User: Which surface of 6-carboxy-5,6,7,8-tetrahydropterin synthase from Bacteroidales does this antibody Fv cover?

Target: MYFVSKRLEISIAHHLKTSYDKRCQHLHGHNAIVTIYCQSDTLNEDGMVIDFKKIKDLIMQKFDHKYLNEEFEFNPTAENLAYWICQEIPQCYKVKFQESEGNIAVYVKEGFENCCL

Starting Fv: VH: QVQLVQSGAEVKKPGASVKVSCKASGYTYKASAVNWMRQAPGQGLEWMGWIADFNGETKYADKFQGRVTFTLDTSISTAYMELSRLRSDDTAVYYCARLRDSGGPSIAYWGQGTLVTVSS VL: DVVMTQSPLSLPVTLGQPASISCRSSQSPPSEKGNSNLHWYLQKPGQSPQLLIYKVSNRASGVPDRFSGSGSGTDFTLKISRVEAEDVGVYYCMQFRDLSKTFGQGTKLEIK

Computed backbone of the complex, before any changes:
């Protein structure tokens, strides 16, 4: 069984509404750090779990320099974005989404709660 | 071959409620939303809102806020739209629709439509 | 609220001739990052709508290359280079903005 990870820095903007303050909508632009954890029992024809370039291209095309409220049909919280990324990459079992220093969301696919990297 | 199959046509009286179902088959993308639209006879498309598959988050168009409820039964891949306090101008074909993939909020798969007729 | 205004609302066209449909949003994008969520749909008579163009200019799978989309900011255009009989129906633009979708009024394309 093989395990890999890819760490990327992205520039994003979004509005977040909360249940306790629905009157306040502010555009929030910032850099975030996302780490994508993948595994496979087998390697592809090039000897990889997944091509790191494919991970980078997907994430950069969807997130980098984007206003996330126009990209997703859900409130683009760190938790929701981590889940979305994990579902987009078949080999992915875990995503760590760091909004800012110390503010991190992690999604782990069912069955991988005690896994590895 | 993705299919969205909606429940059959309904006839309702003013003041009643209607619940339309939308069952997906061949659709495996879980980070999507179900969108609901309607189209009155001879009129254009009107967006009613969406419900996100994975967490049940909803967004309702302002016009329908307080009268419409979206729900999911993920065990049978089925979404529901319930519209309450029906009036004659709610007569329309109701559509569900889903994203083809993660390429953004473009709706590509549409149900066949459900005619709801509200008459006294 | 966003209002999407289509022009013309009725478009009679001779077979083989070009057609052009415009769509205007009542609101500018909130930032340069948010300017590309305009889509086009065709509803043929008696059918559910079908996606033609997504994100301004990308043709959906199976859409002939005689269809093209363009525009930016608040102004968008769908063009058909040579209208065919199968192109008859109602064309809608739709903008996704602030987690909400807004359709234009529709443009009914008919053969003269």
């Amino acid at each position: 069984m093989y395990f890999v990870s890819k760490r990327l820095e992205i520039s994003i903007a979004h509005h977040l509404k909360t249940s306790y303050d629905k009157r306040c909508q502010h555009l929030h632009g910032h850099n975030a750090i996302v780490t994508i954890y993948c595994q496979s029992d087998t390697l592809n024809e090039d000897g990889m779990v997944i091509d790191f370039k494919k991970i980078k291209d997907l994430i950069m095309q969807k997130f980098d320099h984007k206003y996330l409220n126009e990209e997703f049909e859900f409130n683009p919280t760190a938790e929701n974005l981590a889940y979305w990324i994990c579902q987009e990459i078949p080999q992915c079992y875990k995503v760590k989404f760091q909004e800012s220093e110390g503010n991190i969301a992690v999604y782990v696919k069912e069955g991988f709660e005690n896994c590895c990297l | 071959q993705v299919q969205l199959v909606q429940s059959g046509a309904e006839v309702k009286k003013p003041g009643a409620s209607v619940k339309v179902s939308c069952k997906a088959s061949g659709y495996t993308y879980k980070a999507s939303a179900v969108n609901w639209m309607r189209q009155a006879p001879g009129q254009g498309l009107e967006w009613m809102g969406w419900i996100a598959d994975f967490n049940g988050e909803t967004k309702y168009a302002d016009k329908f806020q307080g009268r419409v409820t979206f729900t999911l039964d993920t065990s049978i891949s089925t979404a529901y739209m319930e519209l309450s306090r029906l009036r004659s101008d709610d007569t329309a074909v109701y559509y569900c629709a889903r994203l083809r993939d993660s390429g953004g909020p473009s709706i590509a798969y549409w149900g066949q439509g459900t005619l709801v007729t509200v008459s006294s | 609220d966003v209002v999407m205004t289509q022009s013309p609302l009725s478009l009679p066209v001779t077979l083989g001739q070009p057609a052009s449909i415009s769509c205007r949003s009542s609101q500018s994008p909130p930032s340069e990052k948010g300017n590309s969520n305009l889509h086009w749909y065709l509803q043929k008579p008696g059918q559910s709508p079908q996606l033609l163009i997504y994100k301004v200019s990308n043709r959906a799978s199976g859409v002939p290359d005689r269809f093209s989309g363009s525009g930016s900011g608040t102004d968008f255009t769908l063009k058909i280079s040579r209208v065919e009989a199968e192109d008859v129906g109602v064309y809608y633009c739709m903008q996704f903005r602030d987690l909400s979708k807004t359709f234009g009024q529709g443009t009914k394309l008919e053969i003269k």

Reply: It covers a patch of helix and loop running from target Y67 to P76, along with a helical face bearing N80, Y83, W84, Q87 and E88. Every structure and outcome here comes from prediction, not measurement. Residues are numbered sequentially along each chain, not by an antibody scheme. Each round is compared with the parent, the best design so far.

User: What does heavy-chain P105N do in CDR-H3?

Reply: Predicted affinity holds level, so the parent stays. The proline rests against target E70 and E71, while the asparagine finds no lasting partner. New contacts with target E73, from heavy-chain R100 and the backbone of heavy-chain A33, may offset that loss.

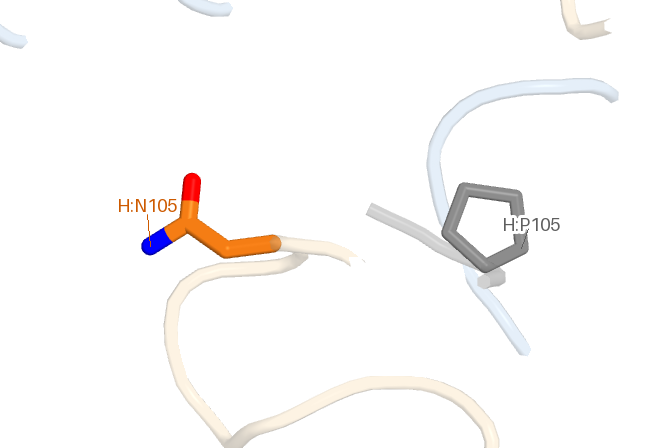
Heavy-chain P105N, with the old binder laid onto the new pose, the old side chain gray and the new one orange; target residues, otherwise blue, are too distant to be drawn. These views use one predicted model apiece and draw its polar contacts as dashes; the discussion ignores those that don't recur across predictions.

User: What about heavy-chain E57L with heavy-chain G103D?

Reply: Predicted affinity falls sharply, and the pair is dropped. In the parent, E57 of CDR-H2 lies against target F74 and N75 and hydrogen-bonds to the N75 backbone, while G103 of CDR-H3 grazes target K62. A leucine side chain cannot make that bond, but the variant has no reliable modelled pose, and this round cannot separate the swaps.

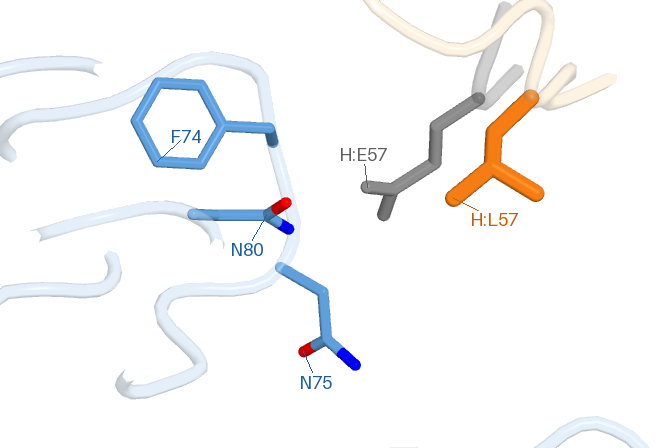
Heavy-chain E57L with target F74, N75 and N80.

User: And heavy-chain P105V with light-chain K33D?

Reply: Predicted affinity is about the same, and neither is kept. Valine touches target F72 in place of E70 and E71. In CDR-L1, the lysine hydrogen-bonds to target S11 and lies along A13, H65 and K66, whereas aspartate only brushes H65. Those lysine contacts seem dispensable, unless losing a like-charge pairing between light-chain K55 and target K62 compensates.

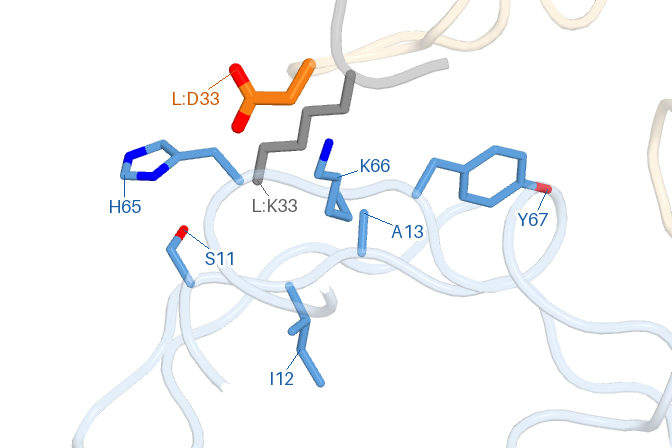
Light-chain K33D with target S11, A13, H65 and K66.

User: How does heavy-chain G103D fare alone?

Reply: Predicted affinity rises, and this becomes the parent. The contacts do not explain why: glycine skims target K62, and aspartate has no stable partner. The result does suggest that the earlier pair's fall comes from heavy-chain E57L, alone or in combination.

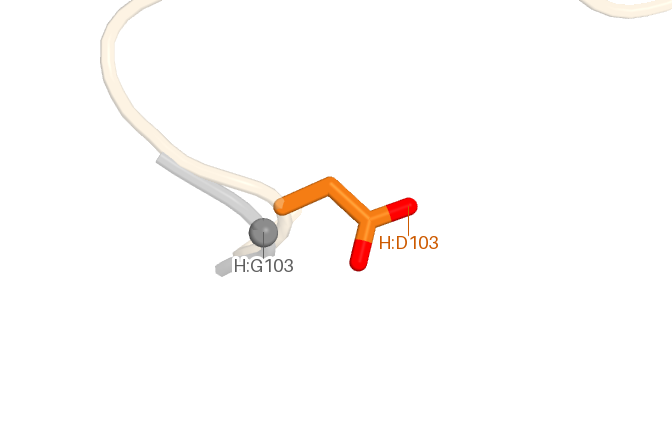
Heavy-chain G103D, with no target residue near enough to draw.

User: What happens with heavy-chain L99S in CDR-H3?

Reply: There is no real change in predicted affinity, so leucine stays. Leucine packs against target E73, and serine hydrogen-bonds to it instead, while heavy-chain P105 loses touch with target E70. A hydroxyl suits a carboxylate, but here the bond may only repay the lost packing.

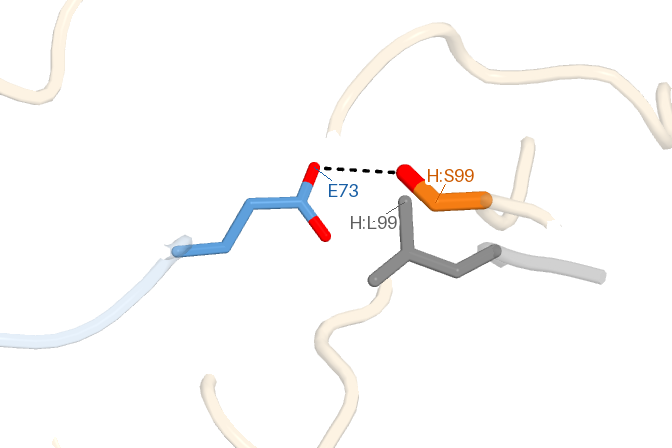
Heavy-chain L99S with target E73.

User: And heavy-chain N55A together with heavy-chain P105K?

Reply: Predicted affinity falls, and the parent stands. Alanine in CDR-H2 gives up the asparagine's hydrogen bond to target N80, although heavy-chain E57 picks one up. Lysine keeps none of the proline's packing on target E70, E71 and E73. Hydrogen bonds from heavy-chain Y29 to target W84 and from the heavy-chain S102 backbone to target K62 also disappear. Either swap could be responsible.

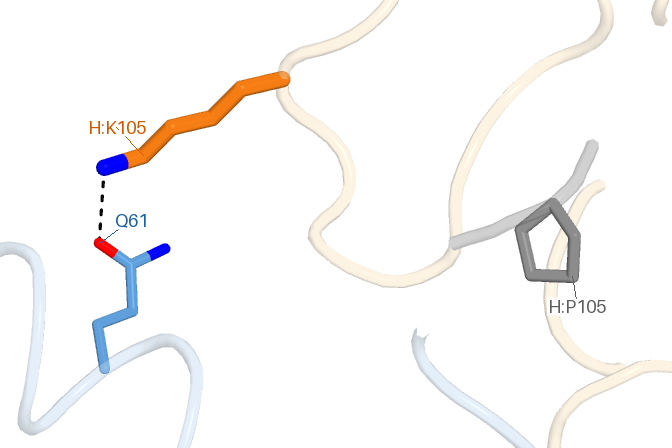
Heavy-chain P105K with target Q61, the old binder laid onto the new pose.

User: What do light-chain S31Y and G34R do in CDR-L1?

Reply: They leave predicted affinity about where it is and are not carried forward. Serine only skirts target A13 and L27, and glycine Y67 and E70. Tyrosine now rests on A13, and arginine hydrogen-bonds to the target H65 backbone. Meanwhile heavy-chain N55 loses its bond to target N80, so gains and losses may cancel.

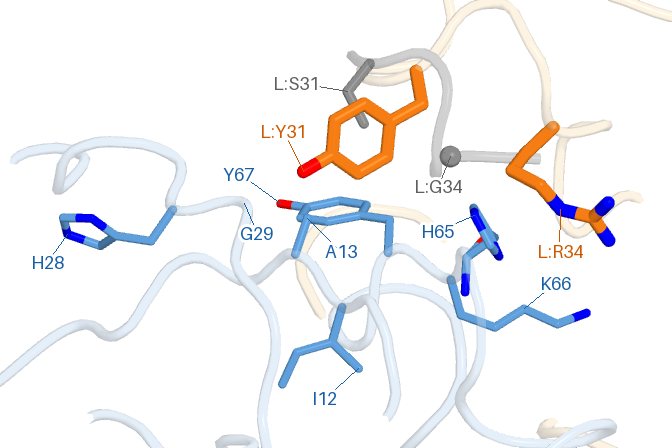
Light-chain S31Y and G34R with target A13, H65, K66 and Y67.

User: What about light-chain K101Y in CDR-L3?

Reply: Predicted affinity rises, giving a new parent. Lysine forms a salt bridge with target E73, whereas tyrosine both hydrogen-bonds to it and packs against it. A ring that covers the glutamate while still donating a bond plausibly fits better than a flexible positive charge. Nearby, heavy-chain P105 gains contact with target F72, and light-chain K55 loses its salt bridge to target E71.

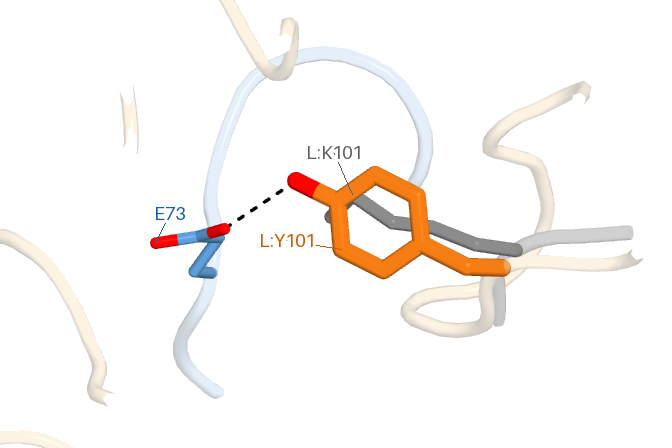
Light-chain K101Y with target E73.

User: On that parent, what comes of heavy-chain L99S with heavy-chain D103G?

Reply: Predicted affinity rises, and both swaps are carried forward. Serine replaces leucine's packing on target E73 with a hydrogen bond. Where aspartate just reaches target K62, the restored glycine bonds backbone to backbone with E73. Heavy-chain S102 also gains bonds to target W84, though heavy-chain Y29 loses one.

Glycine's flexibility may let CDR-H3 settle around E73. Yet on earlier parents serine alone is neutral and aspartate outranks glycine, so the benefit seems to depend on context, and neither swap gets sole credit.

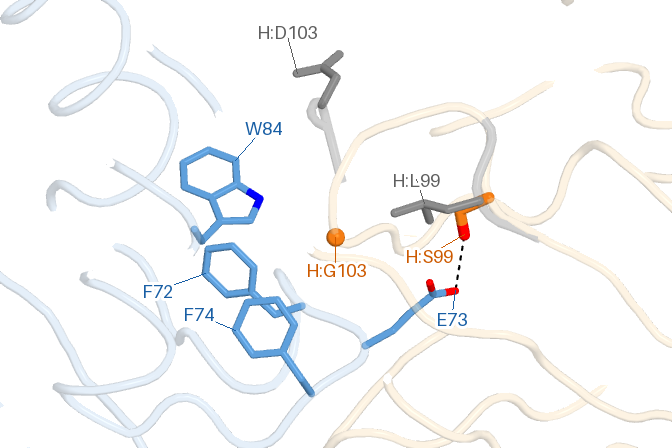
Heavy-chain D103G and L99S with target F72, E73, F74 and W84, the old binder laid onto the new pose.

User: How about light-chain K33N?

Reply: Predicted affinity hardly moves, and lysine remains. In this parent the lysine has no persistent target contact, and asparagine only grazes target H65 and K66. The position appears to contribute little.

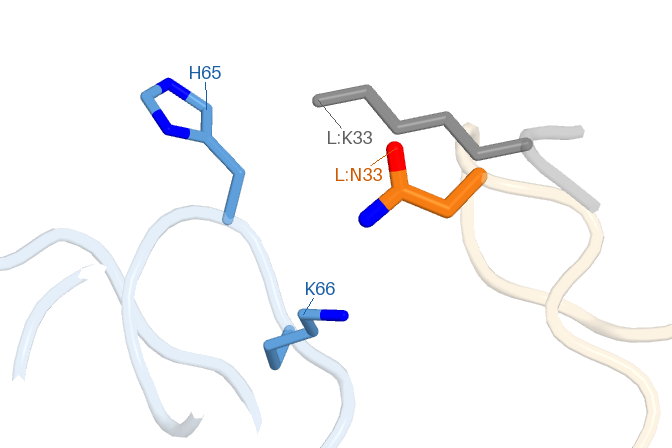
Light-chain K33N with target H65 and K66.

User: What does heavy-chain P105Y do?

Reply: Predicted affinity falls steeply, so proline stays. Proline sits against target E71, but the tyrosine variant cannot be placed with confidence. Since asparagine and valine are tolerated on the starting design, the large ring may simply lack room.

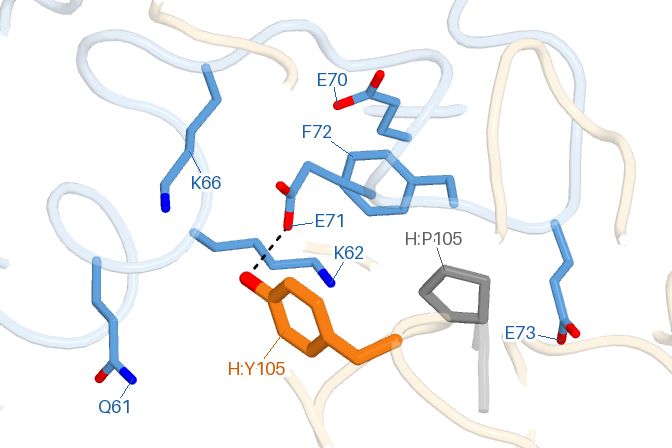
Heavy-chain P105Y with target K62, E70, E71, F72 and E73.

User: And heavy-chain K30Y with heavy-chain F54M?

Reply: The pair brings a fall in predicted affinity and is set aside. The partners are unchanged: position 30 in CDR-H1 still meets target Q87, and position 54 in CDR-H2 still meets target F74, N80 and Y83. Flexible methionine might match that aromatic patch less well than phenylalanine, but the contacts do not show it, and neither swap is isolated.

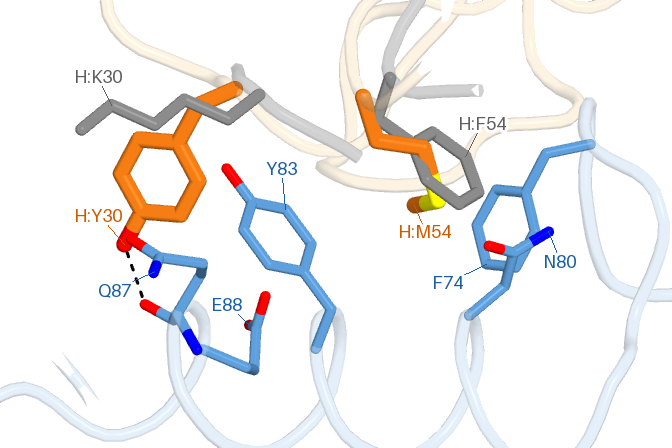
Heavy-chain F54M and K30Y with target F74, N80, Y83 and Q87.

User: What about light-chain N35I with light-chain D98M?

Reply: Predicted affinity stays flat, and the parent is retained. Isoleucine in CDR-L1 loses the asparagine's faint contact with target E70. In CDR-L3, aspartate's hydrogen bonds to target Y67 and the N69 backbone give way to methionine packing on H15 and Y67. Light-chain R97 also gains a salt bridge to target E70, which may help even the trade.

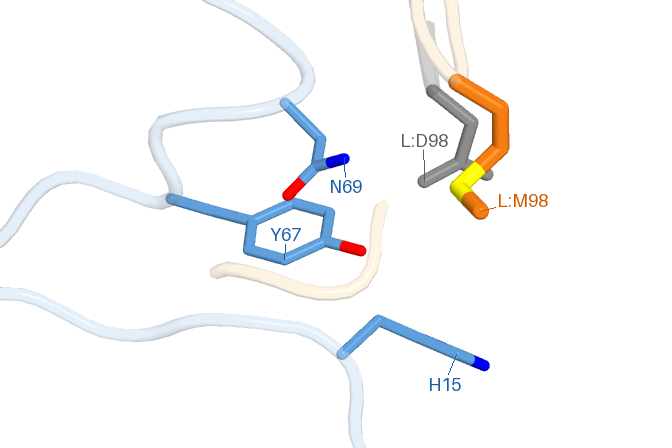
Light-chain D98M with target H15, Y67 and N69.

User: How does heavy-chain I107E fare in CDR-H3?

Reply: Predicted affinity falls a long way, and the swap is rejected. Isoleucine lightly touches target E73, so glutamate here puts one negative charge beside another. The bond from heavy-chain S99 to E73 is lost too. Repulsion that disturbs this hydrogen-bond network is the likely cause.

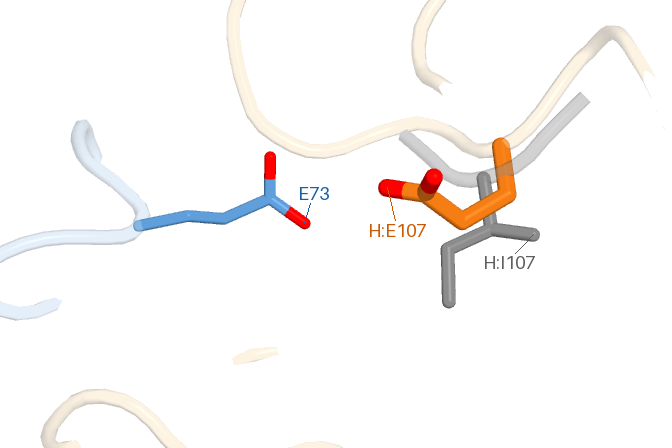
Heavy-chain I107E with target E73.

User: And heavy-chain S102T with heavy-chain P105I?

Reply: There is a large fall in predicted affinity, and neither is kept. Serine hydrogen-bonds to target W84 and E88, which threonine scarcely reaches. Isoleucine keeps proline's contact with target E71 and adds F72, but heavy-chain G103 loses its backbone bond to E73. The two beta-branched residues may reshape CDR-H3, though their separate effects are unknown.

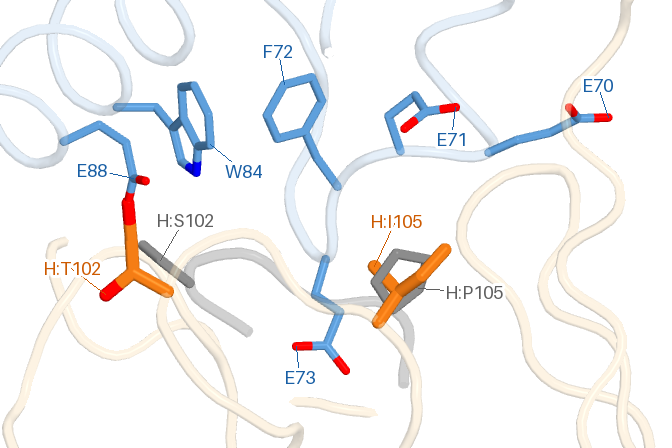
Heavy-chain P105I and S102T with target E71, F72, E73, W84 and E88.

User: Which design ranks highest overall?

Reply: It is the parent formed by heavy-chain L99S and D103G: VH: QVQLVQSGAEVKKPGASVKVSCKASGYTYKASAVNWMRQAPGQGLEWMGWIADFNGETKYADKFQGRVTFTLDTSISTAYMELSRLRSDDTAVYYCARSRDSGGPSIAYWGQGTLVTVSS VL: DVVMTQSPLSLPVTLGQPASISCRSSQSPPSEKGNSNLHWYLQKPGQSPQLLIYKVSNRASGVPDRFSGSGSGTDFTLKISRVEAEDVGVYYCMQFRDLSYTFGQGTKLEIK

With heavy-chain position 103 back to glycine, it differs from the start only by heavy-chain L99S and light-chain K101Y. Its predicted affinity is far higher than the start's, and its modelled interface is moderately confident.

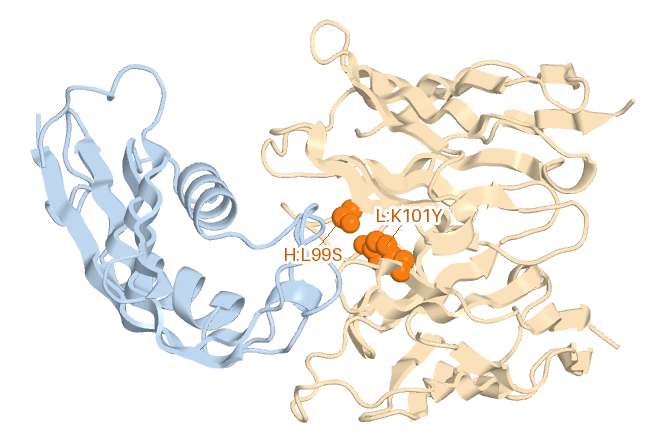
The whole final complex, target pale blue and binder pale orange, with side chains that differ from the start as orange spheres.

User: What does this target want from a binder?

Reply: The predictions favor surrounding target E73 with neutral hydrogen-bond partners: heavy-chain N35 and S99, the heavy-chain G103 backbone, and light-chain Y101. Aromatic rings at heavy-chain W50 and F54 and light-chain F96 cover the surface around target F72, F74 and Y83, though no swap tests them singly. Polar side chains hold the helical face, with heavy-chain N55 and E57 bonding to target N80, and the small heavy-chain S102 to target W84 and E88. The CDR-L1 positions tried appear more forgiving.

The predictions disfavor an acid at heavy-chain 107, a bulky ring at heavy-chain 105 and probably leucine at heavy-chain 57. They also count against the heavy-chain pairs N55A with P105K, K30Y with F54M, and S102T with P105I. They favor judging CDR-H3 swaps in combination, since the preferred residues at heavy-chain 99 and 103 appear to depend on their surroundings.